The target is the excisionase of Hyphomonas sp., possibly a single domain of it: MDDVIERLERIERLLAEQAAQPRYLDTRQASELTGIATVTLERWRVDGEGPPYVKLGRLVKYRTTDLHEFMGARLFGST

The starting binder is a nanobody, numbered sequentially along its chain: DVQLQESGGGLVQAGGSLRLSCAASGSVSDFFYMGWWRQAPGKEREFVARIFRSGVINLADSVKGRFTISIDSAENTLALQMNRLKPEDTAVYYCFARRDGSYWGQGTQVTVSS

The two are predicted to dock like this:
Amino acid sequence: MDDVIERLERIERLLAEQAAQPRYLDTRQASELTGIATVTLERWRVDGEGPPYVKLGRLVKYRTTDLHEFMGARLFGST
Amino acid sequence: DVQLQESGGGLVQAGGSLRLSCAASGSVSDFFYMGWWRQAPGKEREFVARIFRSGVINLADSVKGRFTISIDSAENTLALQMNRLKPEDTAVYYCFARRDGSYWGQGTQVTVSS
Repeated sequence: MDDVIERLERIERLLAEQAAQPRYLDTRQASELTGIATVTLERWRVDGEGPPYVKLGRLVKYRTTDLHEFMGARLFGST
Repeated sequence: DVQLQESGGGLVQAGGSLRLSCAASGSVSDFFYMGWWRQAPGKEREFVARIFRSGVINLADSVKGRFTISIDSAENTLALQMNRLKPEDTAVYYCFARRDGSYWGQGTQVTVSS
């Protein structure tokens, strides 16, 4: 019984680690993931609000893990 | 309660450099992000730079390549290194931190003469 529980816990940990792997999304993909409109994400970049992003020249990418952390903070923190 | 205190402002010639510091009463590692905003007379407060707990840095386009933001965990401070300053950088610079709420410092004046 304890061996089965340990195996299940190991599998859950491995799945959580894999789900936490960084992935880079463009603004449209970030909008689809978060439900936040693309124009809002764009405005936030100018205003210094919203999730962190990586900018390479004109390319803007969001790390999926940063989007998840931002969404979690919005649910628990005040504006 | 979180208190933020800016220092390092002053008068500098165009092309010069200044380093702003912001001392925090709480641990800097507890904030989702910290950053700098600035306000010139008659203008709205505008974003300058942010550094996130993850280490990601976002800079306004107007300061990219000239300003560097960093956290010194040992001194529990946020810093803004400002190089190649322009008269357009003249403003009151405010330290900001985001945790369970939003916290602002009182501001420090930066004046860039031509």

All structures and binding changes here are computed predictions, not laboratory measurements.

## Mutant 1: positions 50, 58 and 98

The binder receives lysine in place of Arg50, valine in place of Asn58 and asparagine in place of Arg98. In CDR2, Arg50 hydrogen-bonds to the backbone of the target's loop residues Gly48, Glu49 and Gly50, and Asn58 to the backbone of target Tyr53. Arg98, in CDR3, only grazes target Gly77 and Ser78.

The mutant is predicted to bind far more weakly than the starting design, which remains the parent sequence. No reliable binding pose emerges. Lost backbone hydrogen bonds are a plausible cause, but the three effects cannot be separated.

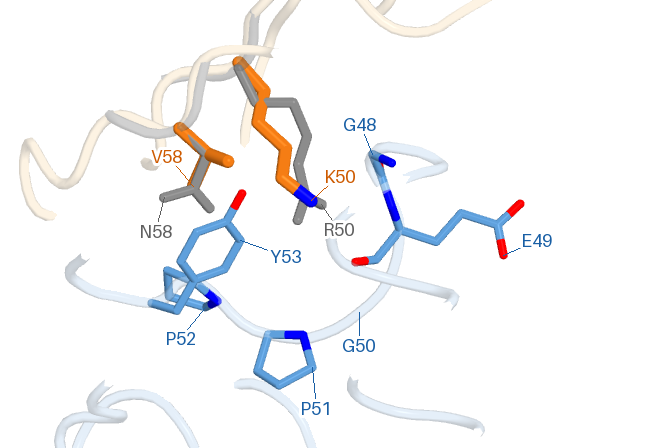
Lysine in place of Arg50 and valine in place of Asn58 are overlaid on the parent pose, with old side chains gray, new ones orange and target residues Gly48 to Tyr53 blue. These views use one predicted model apiece and draw its polar contacts as dashes; a bond that most other predictions lack is treated as absent in the text.

## Mutant 2: position 32

Tyrosine goes in place of Phe32, a CDR1 residue that rests against target Ala73.

This mutant comes out ahead in the prediction and becomes the parent sequence. Tyr32 lies against Glu69, in a helix of the target. Tyrosine keeps the aromatic ring and adds a hydroxyl, which may suit this polar neighbour, although no hydrogen bond is modelled.

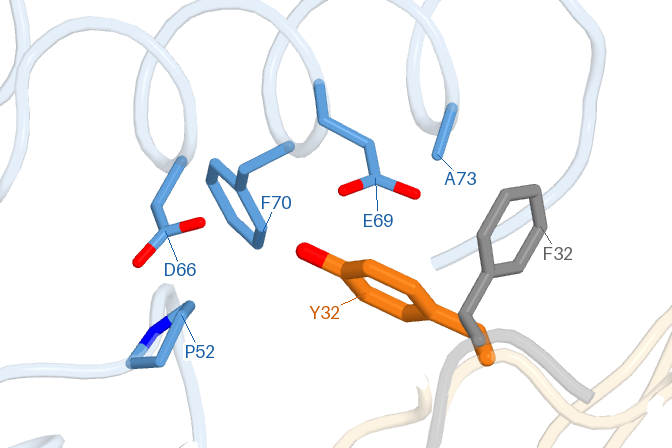
Tyrosine in place of Phe32 is shown with target Glu69, Phe70 and Ala73.

## Mutant 3: position 56

The mutation is threonine in place of Val56, which sits in CDR2 against the ring of target Pro52.

Predicted binding is about the same, and the parent sequence keeps valine. Thr56 also contacts Pro52, probably because threonine has nearly the same branched shape.

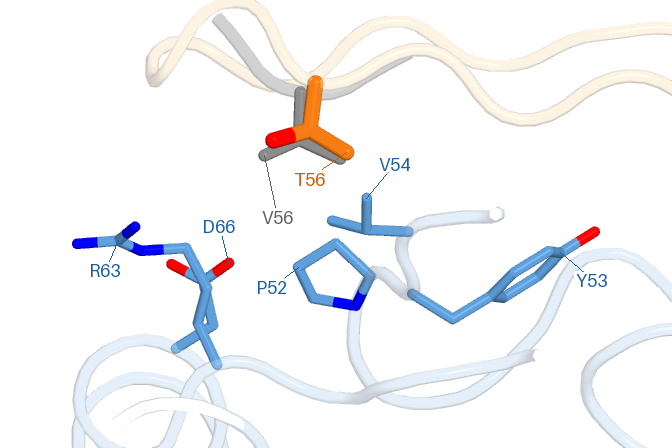
Threonine in place of Val56 appears with target Pro52, Tyr53 and Arg63.

## Mutant 4: position 100

Asparagine in place of Asp100 removes a negative charge from CDR3. In the current parent sequence, the aspartate only brushes target Ser78.

The two designs come out roughly level in the prediction, so Asp100 stays. Asn100 is just as marginal a contact, suggesting that this charge matters little to the interface.

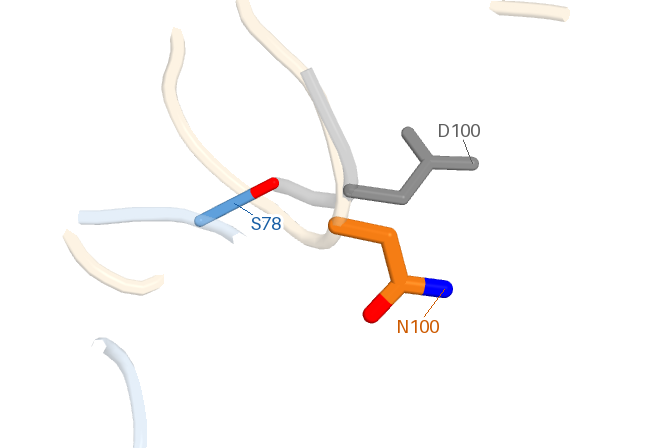
Asparagine in place of Asp100 is drawn with target Ser78.

## Mutant 5: position 50

Here the binder has proline in place of Arg50, whose side chain lies along target Gly48 and Glu49 and bonds to that loop's backbone.

The mutation is expected to reduce affinity greatly and is dropped. The binder can no longer be placed with confidence. Proline has neither arginine's reach nor its hydrogen-bond donors, and it may also distort the binder's own backbone.

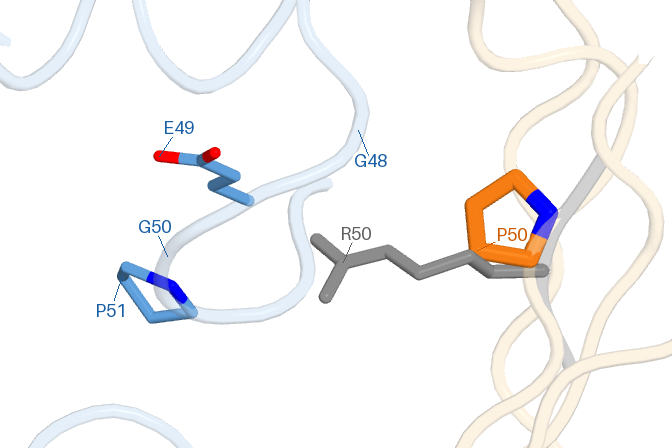
Proline in place of Arg50 is superimposed on the parent pose beside target Gly48 to Pro51.

## Mutant 6: positions 54, 59 and 98

This mutant combines asparagine in place of Ser54 and glutamate in place of Leu59, both in CDR2, with lysine in place of Arg98. All three old residues touch the target only lightly: Ser54 at Arg63 and Asp66, Leu59 at Tyr53, and Arg98 at Ser78.

It is predicted to bind more tightly, and all three mutations join Tyr32 in the parent sequence. Asn54 hydrogen-bonds to Asp66 on the target helix, while Glu59 still skims Tyr53 and Lys98 has no consistent contact. The longer polar side chain at position 54 offers a possible explanation, but no mutation can be credited individually.

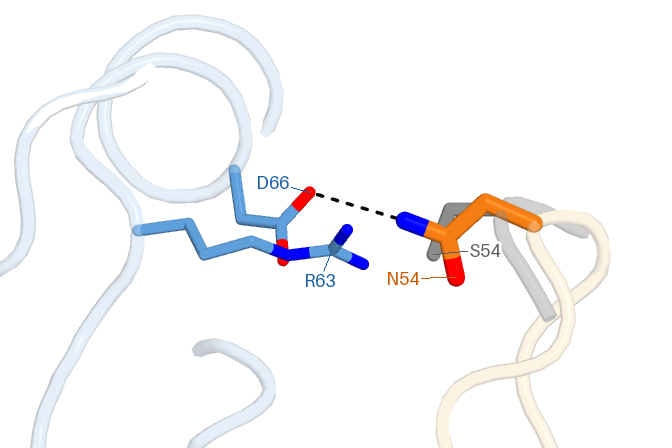
Asparagine in place of Ser54 is shown with target Arg63 and Asp66.

## Mutant 7: position 58

Leucine stands in place of Asn58, which leans on target Tyr53 and hydrogen-bonds to its backbone.

The mutant falls far behind in the prediction and is set aside. Its position on the target is uncertain. Leucine is close to asparagine in size but has no polar group, so the missing amide is a likely cause.

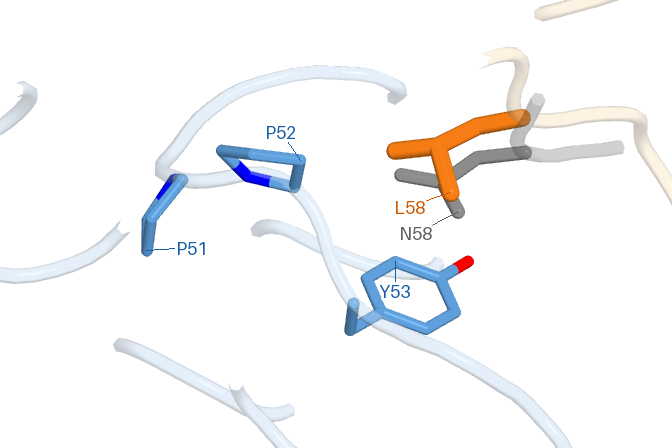
Leucine in place of Asn58 appears with target Pro51, Pro52 and Tyr53.

## Mutant 8: positions 52, 56 and 58

CDR2 takes asparagine in place of Phe52, isoleucine in place of Val56 and aspartate in place of Asn58. The binder's Phe52 and Val56 both press against target Pro52, and Asn58 bonds to the backbone of target Tyr53.

By the score this mutant is far inferior, and the parent sequence stands. There is no dependable pose to inspect. Removing the aromatic ring may cost a good partner for proline, and aspartate normally cannot donate a hydrogen bond as asparagine does.

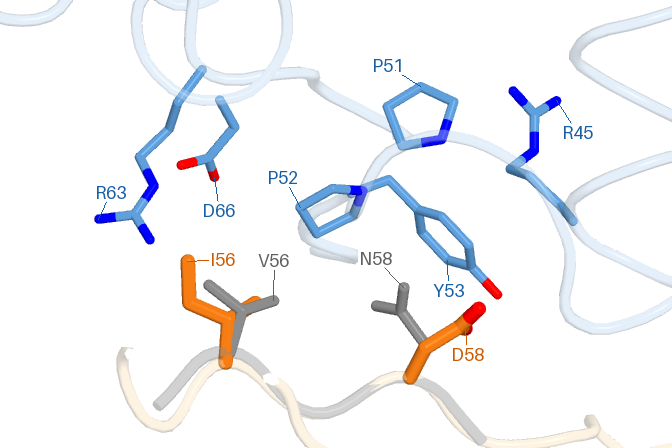
Aspartate in place of Asn58 and isoleucine in place of Val56 are overlaid on the parent pose with target Pro51 to Tyr53.

## Mutant 9: positions 32, 50 and 54

The mutations are aspartate in place of Tyr32, methionine in place of Arg50 and glycine in place of Asn54. On the target, these residues respectively touch Glu69, bond to the loop backbone and bond to Asp66.

Much weaker binding is predicted, so none is kept. The complex is too uncertain to show why. Methionine and glycine cannot reproduce the old side-chain hydrogen bonds, and aspartate could be repelled by target Glu69.

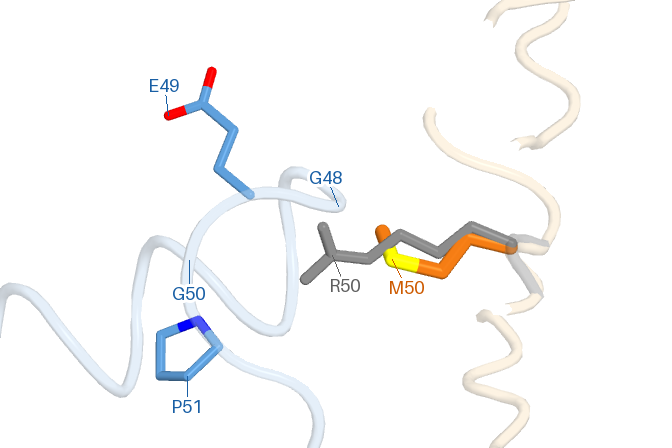
Methionine in place of Arg50 is laid onto the parent pose beside target Gly48 to Pro51.

## Mutant 10: position 54

Phenylalanine goes in place of Asn54, the hydrogen-bond partner of target Asp66.

The mutant comes out behind in the prediction, and asparagine stays. Phe54 finds no lasting contact with the target. A nonpolar ring cannot replace the hydrogen bond and probably has little to gain near the charged target residues Arg63 and Asp66.

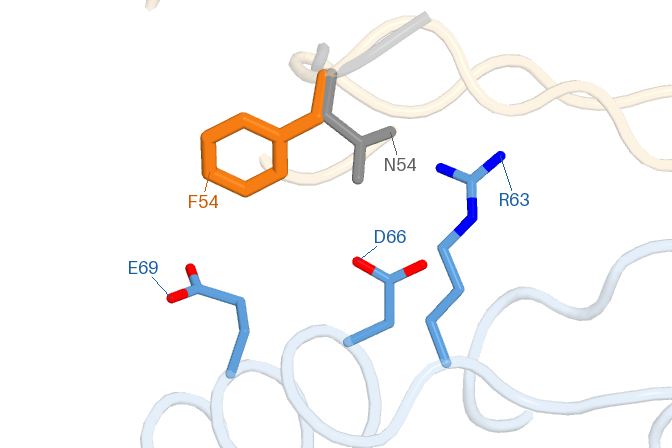
Phenylalanine in place of Asn54 is drawn with target Arg63, Asp66 and Glu69.

## Mutant 11: positions 32, 52 and 58

Three aliphatic side chains enter: isoleucine in place of Tyr32, leucine in place of Phe52 and leucine in place of Asn58. The old residues meet target Glu69, Pro52 and Tyr53, respectively.

The combination is expected to reduce affinity sharply and is discarded. No clear binding arrangement is found. Leu58 alone causes a large predicted loss in mutant 7, so this result says little about the two aromatic rings.

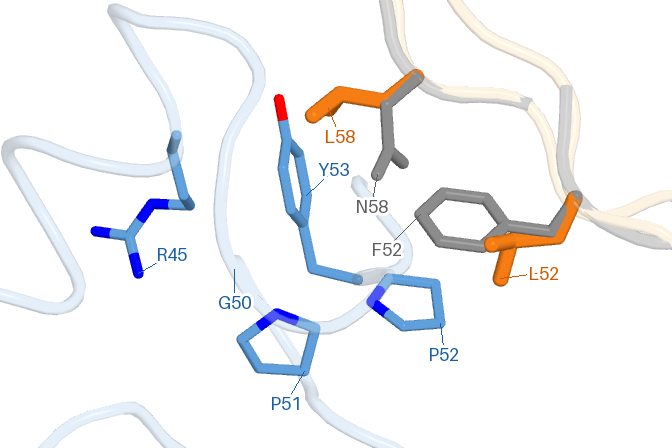
Leucines in place of Asn58 and Phe52 are superimposed on the parent pose with target Gly50 to Tyr53.

## Mutant 12: positions 54, 57 and 58

Serine returns in place of Asn54, along with alanine in place of Ile57 and aspartate in place of Asn58. The asparagines bond to target Asp66 and the backbone of target Tyr53, respectively, while Ile57 hardly reaches that tyrosine.

The prediction puts this mutant far behind the parent sequence, which is retained. Its contacts cannot be assigned reliably. Earlier designs dock with Ser54, and Asp58 recurs from mutant 8, so suspicion falls on the aspartate, although it is not tested alone.

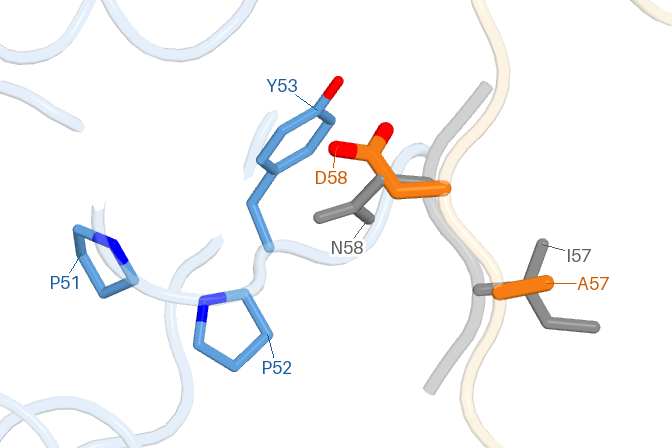
Aspartate in place of Asn58 and alanine in place of Ile57 are overlaid on the parent pose beside target Pro51 to Tyr53.

## Mutant 13: positions 50, 52 and 58

This mutant has leucine in place of Arg50, leucine in place of Phe52 and arginine in place of Asn58. All three old residues engage the target loop between Gly48 and Tyr53.

It is predicted to bind far more weakly and is not carried forward. No convincing pose remains. Both residues that bond to this stretch of backbone have changed, and an arginine at position 58 apparently cannot make up for them.

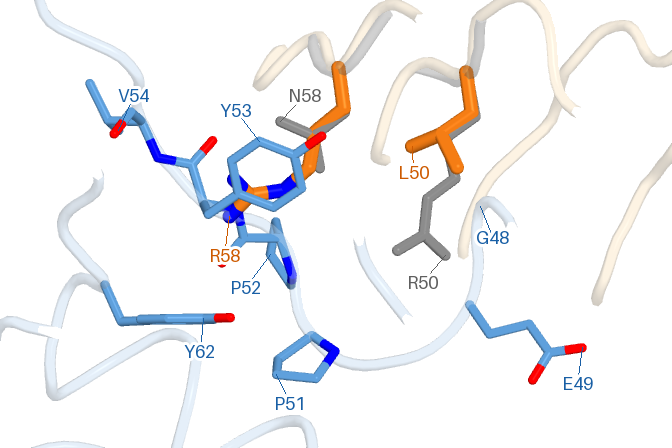
Leucine in place of Arg50 and arginine in place of Asn58 are laid onto the parent pose with target Gly48, Glu49, Pro52 and Tyr53.

## Mutant 14: position 50

Serine in place of Arg50 puts a small polar residue where arginine bonds to the backbone of target Gly48, Glu49 and Gly50.

The mutant is greatly inferior by the score, so Arg50 stays. The binder has no well-defined position on the target. Serine lacks proline's backbone constraints, so this result and mutant 5 together suggest that the arginine itself matters, probably for its length and its charged, hydrogen-bonding tip.

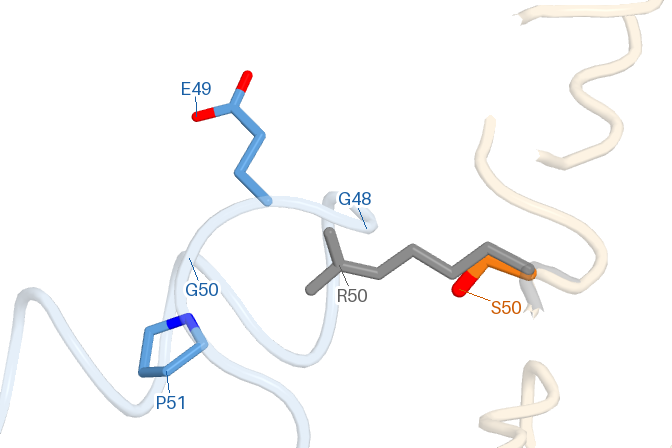
Serine in place of Arg50 is superimposed on the parent pose near target Gly48 to Pro51.

## Mutant 15: position 58

Threonine goes in place of Asn58, exchanging the amide that bonds to the backbone of target Tyr53 for a branched alcohol.

A large drop in affinity is expected, and the mutation is rejected. Thr58 still rests against Tyr53, but the hydrogen bond is gone. Neither contact nor polarity seems sufficient: the position probably needs a donor with asparagine's reach and geometry.

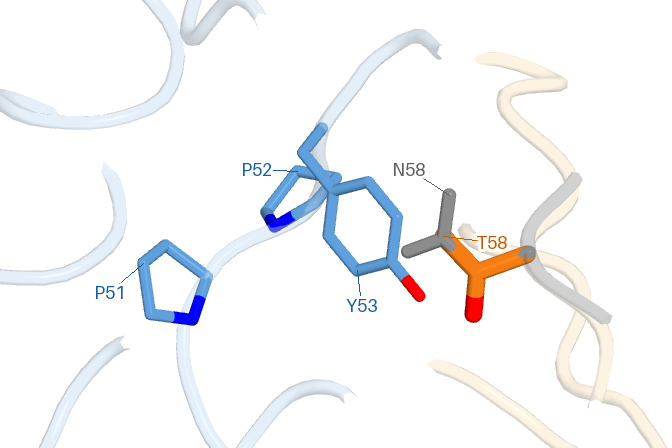
Threonine in place of Asn58 is shown with target Pro51, Pro52 and Tyr53.

## Mutant 16: position 53

The mutation is lysine in place of Arg53, a CDR2 residue that forms a salt bridge with target Glu69.

Predicted affinity is essentially unchanged, and the parent sequence keeps arginine. Lys53 makes no persistent contact with the target. The salt bridge may therefore contribute little, or the retained positive charge may be enough near this acidic helix.

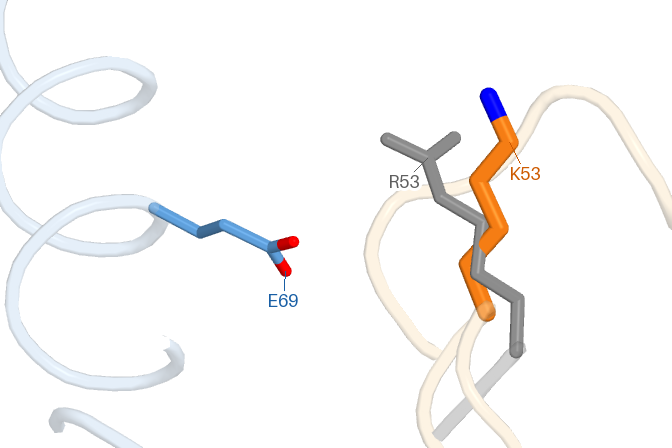
Lysine in place of Arg53 appears with target Glu69.

## Mutant 17: positions 32, 33 and 54

The binder carries tryptophan in place of Tyr32, arginine in place of Tyr33 and isoleucine in place of Asn54. In the parent sequence, Tyr32 contacts target Glu69, Tyr33 just brushes target Gly48, and Asn54 bonds to target Asp66.

This mutant comes out far behind in the prediction and is dropped. Without a trustworthy pose, the cause stays open. Isoleucine cannot keep the bond to Asp66, and the added bulk and charge in CDR1 may also interfere.

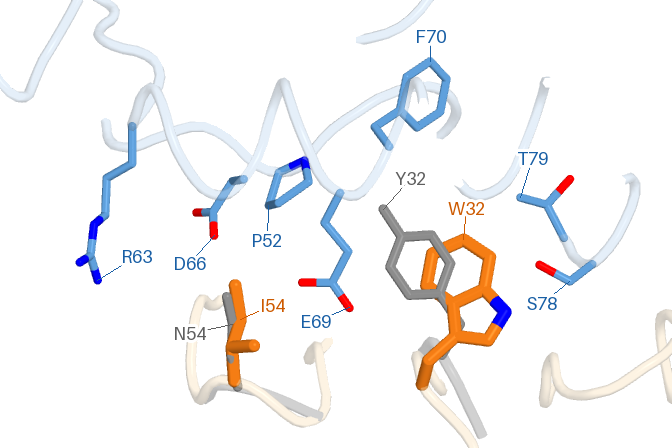
Tryptophan in place of Tyr32 and isoleucine in place of Asn54 are drawn with target Arg63, Asp66, Glu69 and Phe70.

## Mutant 18: position 32

Leucine stands in place of Tyr32, which lies against target Glu69.

The mutant is predicted to bind more weakly, so tyrosine is retained. Leu32 loses the Glu69 contact and merely grazes target Thr79. Both phenylalanine and tyrosine make firmer contact from this position, which suggests that a long, flat ring spans the gap better.

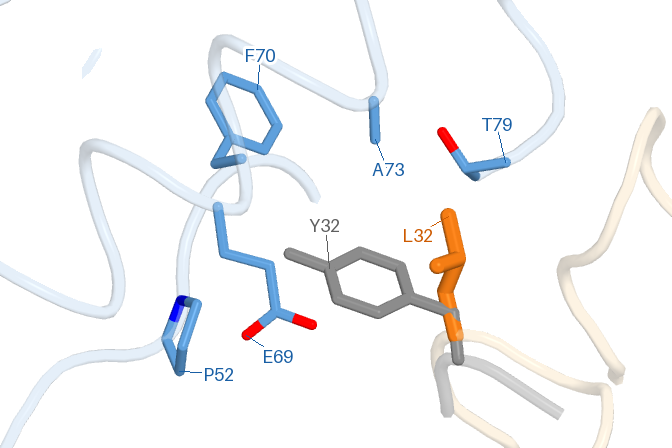
Leucine in place of Tyr32 is shown with target Glu69, Ala73 and Thr79.

## Mutant 19: positions 32, 50 and 54

Valine in place of Tyr32 is combined with serine in place of Arg50 and glutamate in place of Asn54. The old residues engage the target at Glu69, the Gly48 to Gly50 backbone and Asp66, respectively.

By the score the mutant is far inferior, and it is not kept. Its binding mode is unresolved. Ser50 alone could account for the loss, as in mutant 14, although the missing ring and repulsion between Glu54 and target Asp66 may add to it.

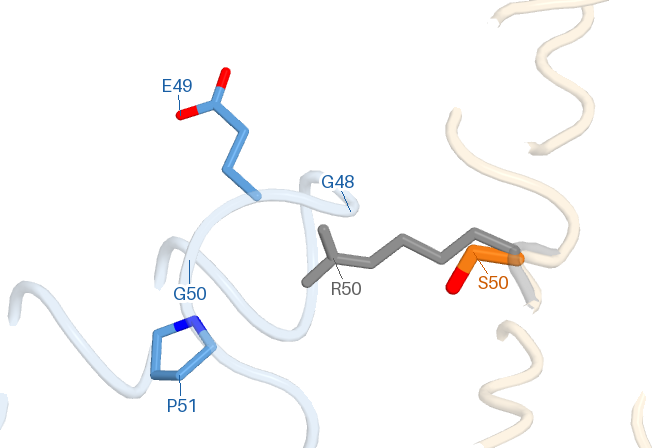
Serine in place of Arg50 is overlaid on the parent pose with target Gly48 to Pro51.

## The resulting design

The best design is mutant 6, with tyrosine in place of Phe32, asparagine in place of Ser54, glutamate in place of Leu59 and lysine in place of Arg98. It comes out far ahead of the starting design in the prediction, and its interface is modelled with moderate confidence.

Its sequence is: DVQLQESGGGLVQAGGSLRLSCAASGSVSDFYYMGWWRQAPGKEREFVARIFRNGVINEADSVKGRFTISIDSAENTLALQMNRLKPEDTAVYYCFAKRDGSYWGQGTQVTVSS

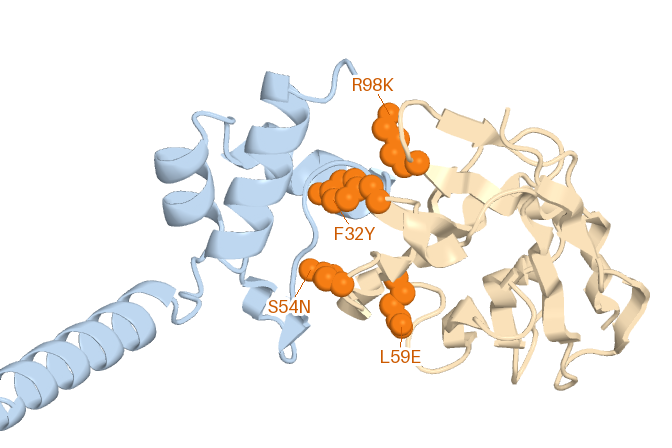
The whole final complex shows the target in pale blue and the binder in pale orange, with side chains that differ from the start as orange spheres.

## What the target wants from a binder

Above all, the predictions favor hydrogen bonds to the backbone of the target loop from Gly48 to Tyr53, supplied by a long arginine at binder position 50 and an asparagine amide at 58. Every mutant that alters either is predicted to bind far more weakly, even when the replacement is polar.

Against the target's acidic helix, the predictions favor an aromatic residue at binder position 32, with tyrosine ahead of phenylalanine, and a hydrogen-bonding asparagine at 54. Leucine at 32 and phenylalanine at 54 are best avoided.

The binder's Phe52 and Val56 cover target Pro52. In the framework, Trp37 and Phe47 meet target Asp47 and Gly48, with Trp37 hydrogen-bonding to the Asp47 backbone, and Asp61 forms a salt bridge with target Lys55. The importance of Phe52 and these framework residues is uncertain, since none is mutated alone. Threonine at 56, lysine at 53 and asparagine at 100 are each tolerated without predicted gain, so those positions appear to allow conservative changes while Arg50 and Asn58 stay fixed.